# Editing a minibinder against a MerR family regulator

The starting design is a 63-residue minibinder with no reliably predicted way of sitting on its target, a MerR family transcriptional regulator from Bacillales (possibly a single domain of it). All structures and outcomes here are computed rather than measured, with each effect judged by comparing predicted interfaces.

Target sequence: MYTIRQVAELTGFSPDTLRYYEKIGLLKSPQRSSGGVRTYSDDDVHLVTSLNCLKKTGLSLEDIKEFIQEGQCFENHSSIWDLNDIETLSGRSKILSEHLNSLEKQRRELDNIIKQTKVKLDYYNDILNGTIKLEEAKEISK

Starting binder sequence: SRRLKILFEIYKRALKRAKKKGDKFGIMDALFNLRNIKSEGEENPDELSSEDMEELKRIIKEN

A model of the two together, with the target as the first chain:
Amino acid sequence: MYTIRQVAELTGFSPDTLRYYEKIGLLKSPQRSSGGVRTYSDDDVHLVTSLNCLKKTGLSLEDIKEFIQEGQCFENHSSIWDLNDIETLSGRSKILSEHLNSLEKQRRELDNIIKQTKVKLDYYNDILNGTIKLEEAKEISK
Amino acid sequence: SRRLKILFEIYKRALKRAKKKGDKFGIMDALFNLRNIKSEGEENPDELSSEDMEELKRIIKEN
């Protein structure tokens, strides 16, 4: 069993973030000790680290919530992937595929912004270099 | 720095429990997280013992 501080240290989330995720229903409420202190199980820590991995991909909290909910409502009593399992996998795959497409778009947009910024930077540096060289030439000819 | 060791033990127990329940998505999630621990342990060799790394590699290979 782990305190909220220990979970924060293990997972990289702040205690405030962990409480917020509980409040919005992204995390279930952990068990409480007799003193009312949050106690997290191994399974609770595992869920928090899985959320951290998903959040690091840049998924929105709404997409993360949908992703997790896709896996909650099936009975898992067979070693073979049944039609419900395939539907869950397909739903999760769709969320990730759309996110990847969005990230590729953002990368292309960023590449264009970098190109535009470089053009403007080169223009200013050419002016500065010309100005500095003129000042240097003036100092030498004195 | 025993963070990786604690997480490794947590994920090992999670994998064992998921297998017991027949929880296929729980197994998948635990294995994904164990692969992340392996990658992090390779980047930071002092954070997992050679014994733990070998056990981790075996678990991943068996699953």

Each variant is made from the best design so far, and edited positions always belong to the binder.

## 1. Position 21

The edit is K to M at position 21, in helix 1, where the lysine has no dependable contacts. For predicted binding, is this variant an upgrade or a downgrade?

Result: Neither; a sideways move. M21 only grazes the target's N76, probably too lightly to matter. The starting design stays.

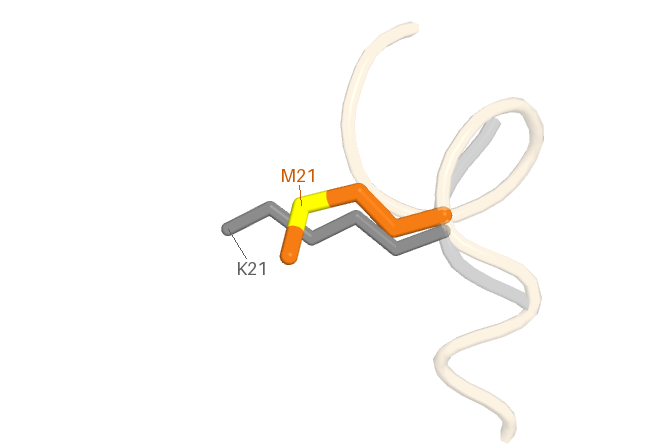
K to M at position 21, with the old side chain gray and the new one orange; target residues, blue in close-ups, are too distant to appear. Dashes in these pictures mark polar contacts in a single prediction; the text goes by what most predictions agree on, which may be fewer bonds.

## 2. Positions 6, 10, 13 and 25

This variant combines I to L at positions 6 and 10, R to L at position 13 and F to W at position 25. None of the old residues has a known partner. Would swapping to it improve predicted binding?

Result: No, a setback. The binder finds no settled placement, and the loss cannot be traced to any single edit.

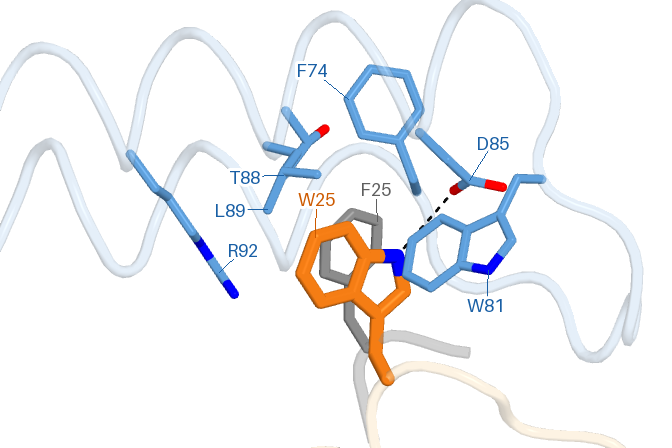
F to W at position 25, with target residues including W81, T88 and L89.

## 3. Position 33

N to E at position 33 puts a negative charge in helix 2, replacing a neutral amide whose contacts are uncertain. Would ordering this variant give you a better predicted binder?

Result: No, a worse one. With neither design placed reliably, contacts cannot explain why.

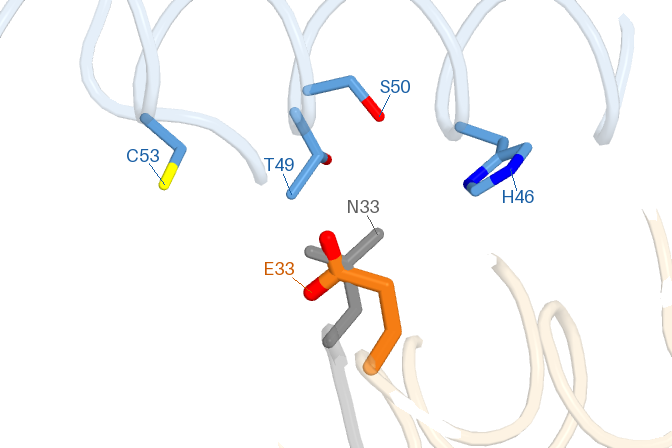
N to E at position 33, with the target's H46, T49, S50 and C53.

## 4. Position 17

R to K at position 17 exchanges one positive side chain for another in helix 1. The arginine has no established partner. In modelled binding, is this an improvement or a regression?

Result: Neither; it performs on par. That fits a chemically conservative edit, though the binder's placement remains unresolved. The edit is not kept.

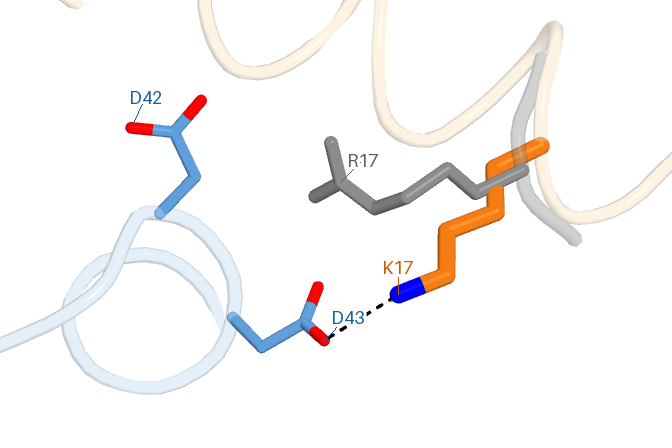
R to K at position 17, with the target's D42 and D43.

## 5. Positions 3, 24, 26 and 30

Here R to K at position 3 joins K to W at position 24, G to F at position 26 and A to G at position 30. The old contacts are unknown. If the binder carried these edits, would its predicted binding get stronger?

Result: No, it would weaken instead. No trustworthy arrangement emerges. Bulky rings and a flexible glycine could disturb helix 2, but their effects cannot be separated.

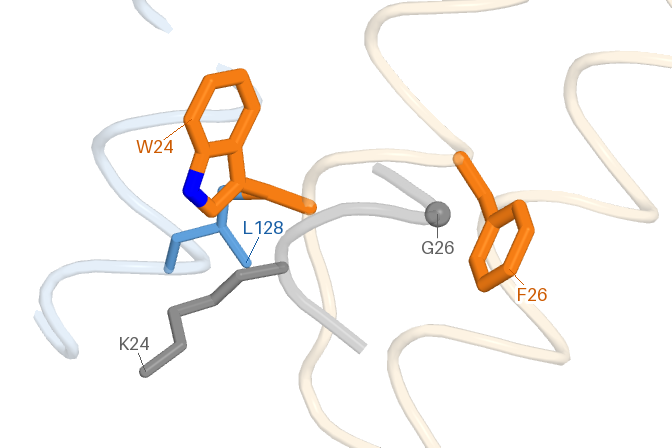
K to W at position 24 and G to F at position 26, with the old binder laid onto the new pose and the target's L128 drawn.

## 6. Position 10

I to V at position 10 trims a carbon from a helix 1 side chain with no assignable contacts. Is the variant a predicted upgrade or downgrade for binding?

Result: Neither; a sideways move. Both residues are branched and hydrophobic, which may explain the tie. The docking stays uncertain, and the isoleucine remains.

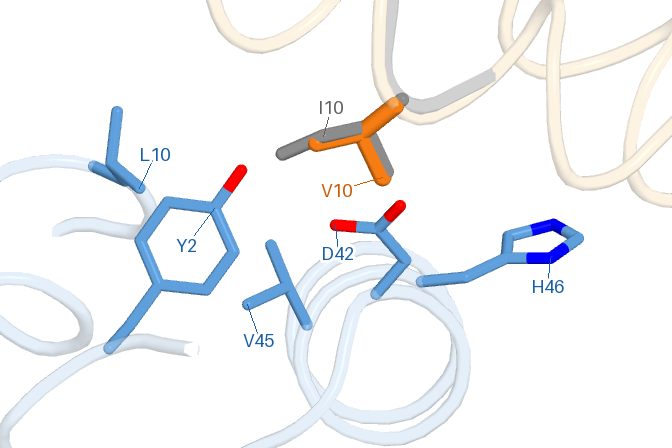
I to V at position 10, with the target's Y2, L10, D42, V45 and H46.

## 7. Position 24

K to I at position 24 replaces a flexible, charged helix 2 residue, whose partners are undetermined, with a branched hydrophobe. Would trading the best design so far for this variant improve computed binding?

Result: No, a setback. There is no dependable interface from which to read a cause.

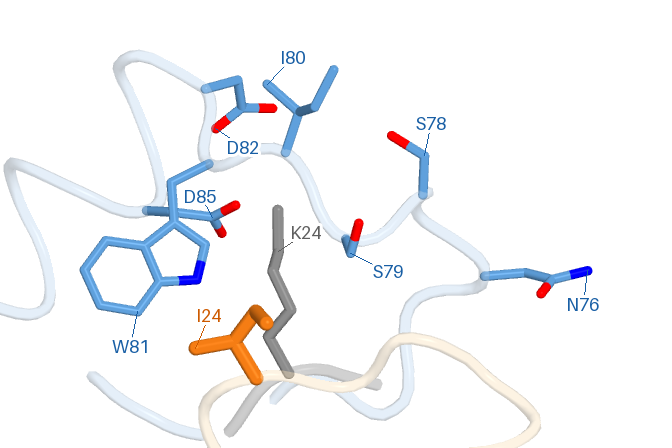
K to I at position 24, with target residues including S78, I80, W81 and D85.

## 8. Positions 6, 7, 13 and 17

Helix 1 takes I to M at position 6, L to I at position 7, R to K at position 13 and R to E at position 17, all at sites without reliable contacts. Should you expect a better binder if you order this variant?

Result: No, a worse binder is predicted. Reversing the charge at position 17 is the sharpest chemical change, but it is not isolated, and the binder's placement is unclear.

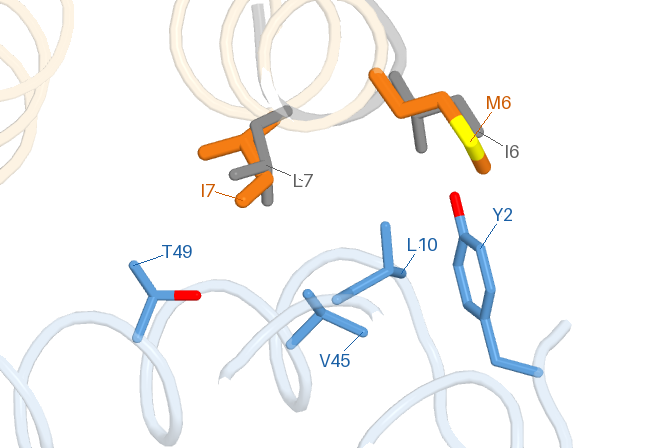
L to I at position 7 and I to M at position 6, with the target's Y2, L10, V45 and T49.

## 9. Positions 6, 10, 17 and 22

The edits are I to L at position 6, I to R at position 10, R to Q at position 17 and, in the loop, G to S at position 22. What the old residues touch is unresolved. Is predicted binding improved, or does it regress?

Result: It regresses. The variant has no convincing docking to explain the loss, and the starting design remains the best design so far.

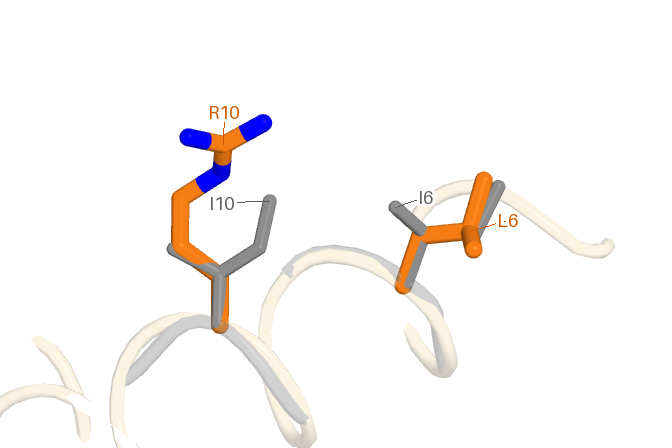
I to R at position 10 and I to L at position 6, with the old binder laid onto the new pose and no target residue near enough to draw.

## 10. Position 30

A to R at position 30 puts a long, positive side chain in helix 2, where the alanine has no defined partner. With this edit, would modelled binding get stronger?

Result: Yes, it would. The binder now sits in a well-defined position, with R30 forming a salt bridge to the target's D43 and lying against its H46. Arginine's reach and charge probably supply an anchor that a methyl group cannot. The edit is carried forward.

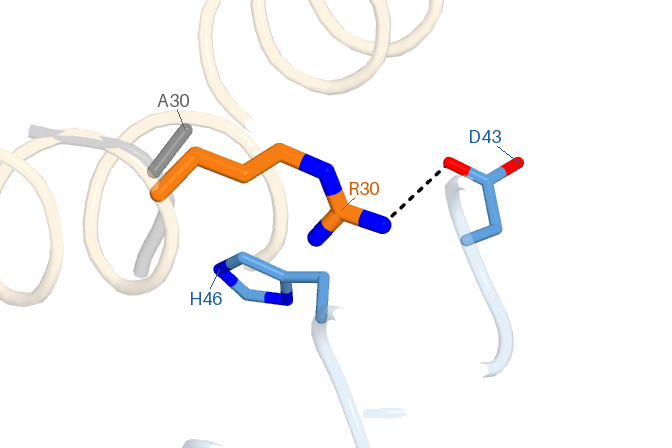
A to R at position 30, with the target's D43 and H46.

## 11. Position 35

R to Y at position 35 replaces a helix 2 arginine that makes no lasting contact with the target. For predicted binding, is this an upgrade or a downgrade?

Result: A downgrade. The tyrosine does not engage the target either, so contacts leave the loss unexplained. R35 stays.

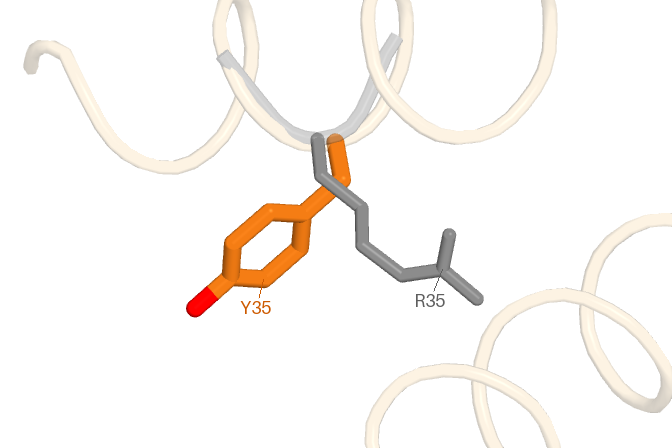
R to Y at position 35, with no target residue close enough to show.

## 12. Position 13

The edit is R to V at position 13, in helix 1. The arginine hydrogen-bonds to the target's Y2 and rests against its D42, forming a salt bridge there. Would switching to this variant improve predicted binding?

Result: No, a large setback. The binder loses its reliable placement. Valine is short and uncharged and cannot replace those polar links, which suggests that they help hold helix 1 on the target. R13 stays.

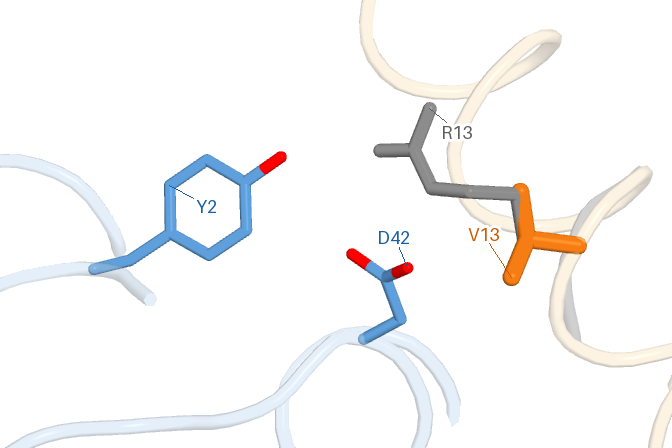
R to V at position 13, with the variant laid onto the earlier design's pose beside the target's Y2 and D42.

## 13. Position 11

Y to F at position 11 removes a hydroxyl from helix 1. The tyrosine lies against the target's H46 and T49 and hydrogen-bonds to that threonine. Would ordering this variant give you a better predicted binder?

Result: Yes, a better one. F11 keeps the ring contacts without the hydrogen bond, while the binder's N33 gains a hydrogen bond to the backbone of the target's H46. The ring seems to be what counts, and dropping the hydroxyl may let its neighbours settle. The edit is kept.

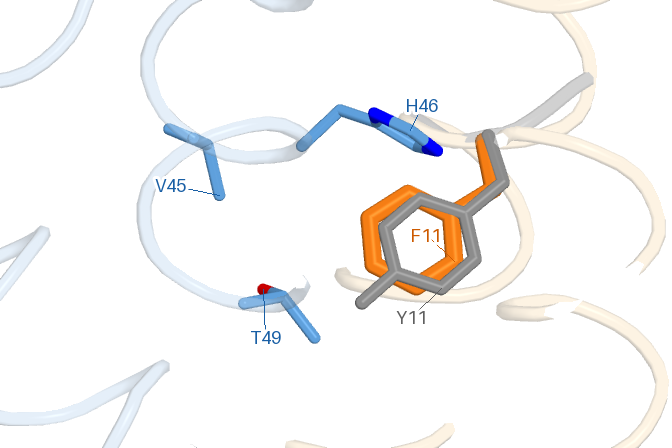
Y to F at position 11, with the target's V45, H46 and T49.

## 14. Position 14

A to S at position 14 adds a hydroxyl to helix 1, where the alanine just brushes the target's D43 and H46. In computed binding, is this an improvement or a regression?

Result: An improvement. S14 hydrogen-bonds to the target's D43. Serine probably suits this spot because it offers the carboxylate a donor while adding little bulk. The edit is carried forward.

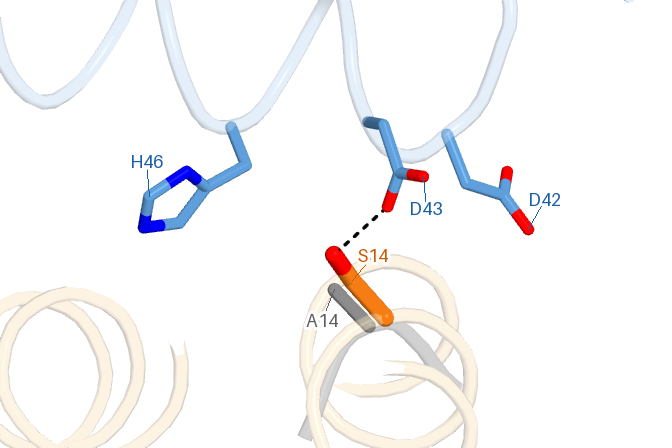
A to S at position 14, with the target's D42, D43 and H46.

## 15. Positions 17, 25, 33 and 41

This variant combines R to K at position 17, F to I at position 25, N to S at position 33 and G to A at position 41. R17 forms a salt bridge with the target's D43, and F25 nestles among the target's G71, W81, D85, T88 and L89. N33 hydrogen-bonds to the target's H46 and S50 and leans on its H46 and T49, while the binder's G41 has no persistent contact. Would these edits strengthen predicted binding?

Result: Yes, it would get stronger. K17 preserves the salt bridge, I25 touches the target's W81, T88 and L89, S33 keeps a hydrogen bond to the target's H46, and A41 has no steady partner.

Elsewhere, the binder's D23 and K24 gain contact with the target's C73 and I80, respectively. Its M28 shifts from the target's W81 to L89, and its R30 loses a backbone hydrogen bond to the target's H46. Smaller side chains may let helix 2 seat more comfortably, but no single edit can take the credit. All four are kept.

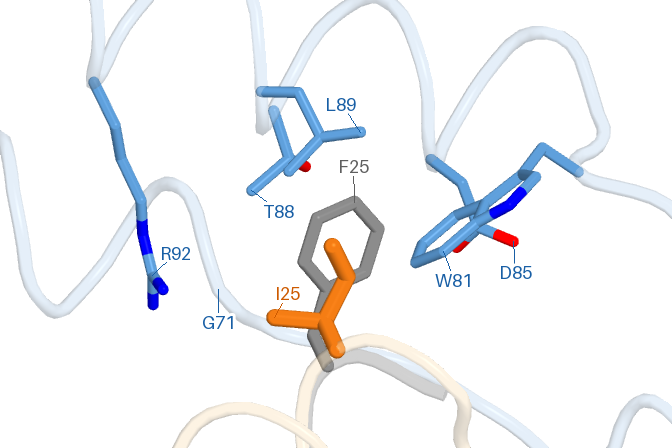
F to I at position 25, with the target's G71, W81, D85, T88, L89 and R92.

## 16. Position 37

I to L at position 37 moves the branch point of a helix 2 side chain that has no regular contact with the target. Is this an upgrade or a downgrade in modelled binding?

Result: Neither; a sideways move. L37 likewise stays out of the interface, which probably explains the tie. The binder's D23 loses touch with the target's C73 at little apparent cost. I37 stays.

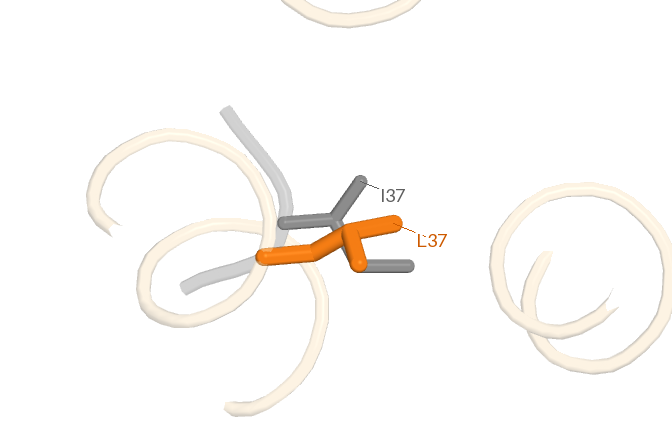
I to L at position 37, with no target residue within drawing range.

## 17. Position 14

S to N at position 14 lengthens the polar side chain that hydrogen-bonds to the target's D43. Would replacing the best design so far with this variant improve predicted binding?

Result: No, a setback. N14 instead presses against the target's D42 and bonds to its backbone, while the binder's R13 loses its close packing there. Asparagine seems too large to keep serine's bond and may crowd the arginine. S14 stays.

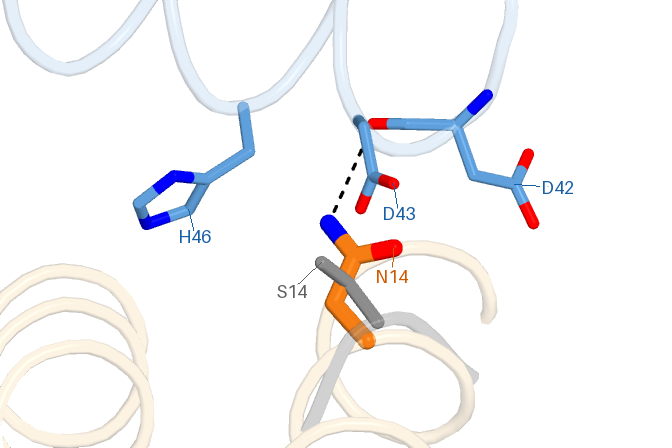
S to N at position 14, with the target's D42, D43 and H46.

## 18. Position 28

M to L at position 28 changes a helix 2 residue that rests on the target's L89. Would you expect a better binder from ordering this variant?

Result: No, an equivalent binder is predicted. The shorter leucine only skims the target's L89, suggesting that close contact here is not essential. M28 is retained.

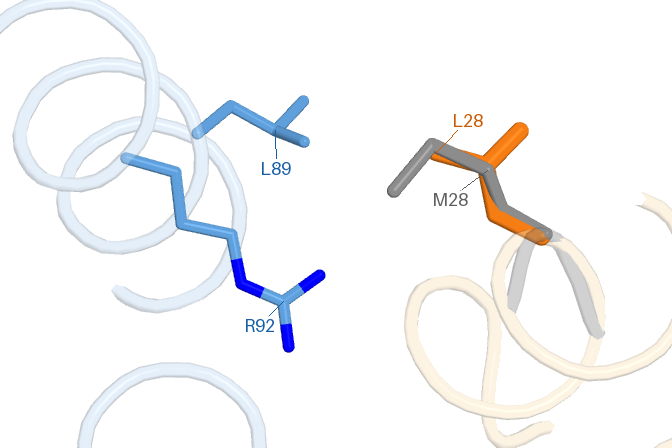
M to L at position 28, with the target's L89 and R92.

## 19. Positions 11, 13, 20 and 30

The edits are F to Y at position 11, R to Q at position 13, K to P at position 20 and R to N at position 30. F11 lies against the target's H46 and T49, and R13 engages the target's Y2 and D42. K20 grazes the target's H77, and R30 meets the target's D43 and H46. In predicted binding, is this an improvement or a regression?

Result: A large regression. Q13 and P20 make no lasting contact, and the arginines' salt bridges vanish. Y11 hydrogen-bonds to the target's T49 and N30 to its H46, while the binder's S14 switches from the target's D43 to H46. The binder's L7 and I10 lose the target's L10 and Y2, respectively, though I10 picks up the target's H46.

Lost charge pairing is a likely cause, and proline may also distort helix 1, but the edits are not separated here. None is kept.

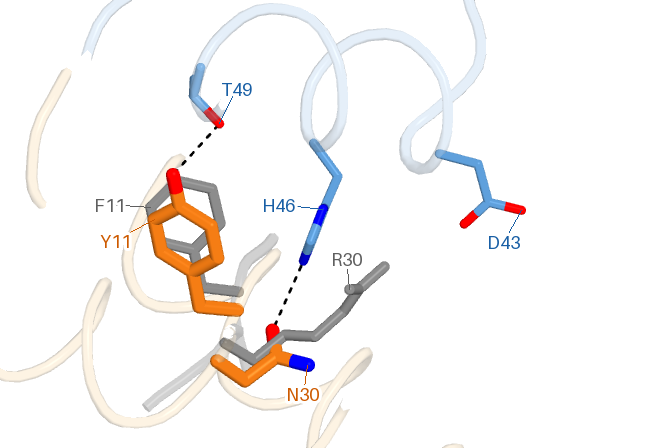
F to Y at position 11 and R to N at position 30, with the target's D43, H46 and T49.

## The final design and what the target wants

The best design overall is variant 15: SRRLKILFEIFKRSLKKAKKKGDKIGIMDRLFSLRNIKSEAEENPDELSSEDMEELKRIIKEN

It carries F11, S14, K17, I25, R30, S33 and A41 as changes from the start. Its predicted binding is far better, and its interface is modelled with confidence.

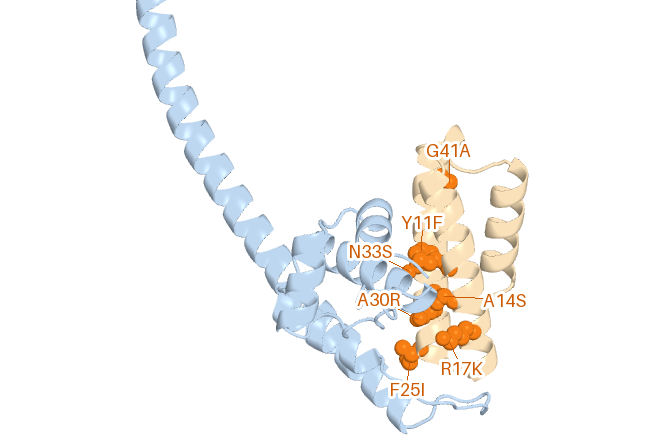
The final complex, with the target pale blue, the binder pale orange and side chains that differ from the start as orange spheres.

The predictions favor long, positive side chains facing the target's acidic D42 and D43: arginine at binder positions 13 and 30, and lysine or arginine at 17. Beside them, position 14 does best with a small hydrogen-bond donor, serine. Near the target's H46 and T49, phenylalanine is preferred to tyrosine at position 11, and serine at 33 supplies a polar contact.

Hydrophobic contacts flank this centre. The binder's I6 and L7 cover the target's L10, and the binder's I10 meets the target's Y2, D42 and V45. In helix 2, I25 sits against the target's W81, T88 and L89, while position 28 accepts methionine or leucine. The binder's K24 and D29 form salt bridges with the target's D85 and R92, respectively. Most of these flanking roles rest on the final model rather than on isolated edits.

The predictions argue against removing the arginines that face the acidic patch, enlarging serine 14 to asparagine, or assuming that a position without target contacts, such as 35, can be changed freely.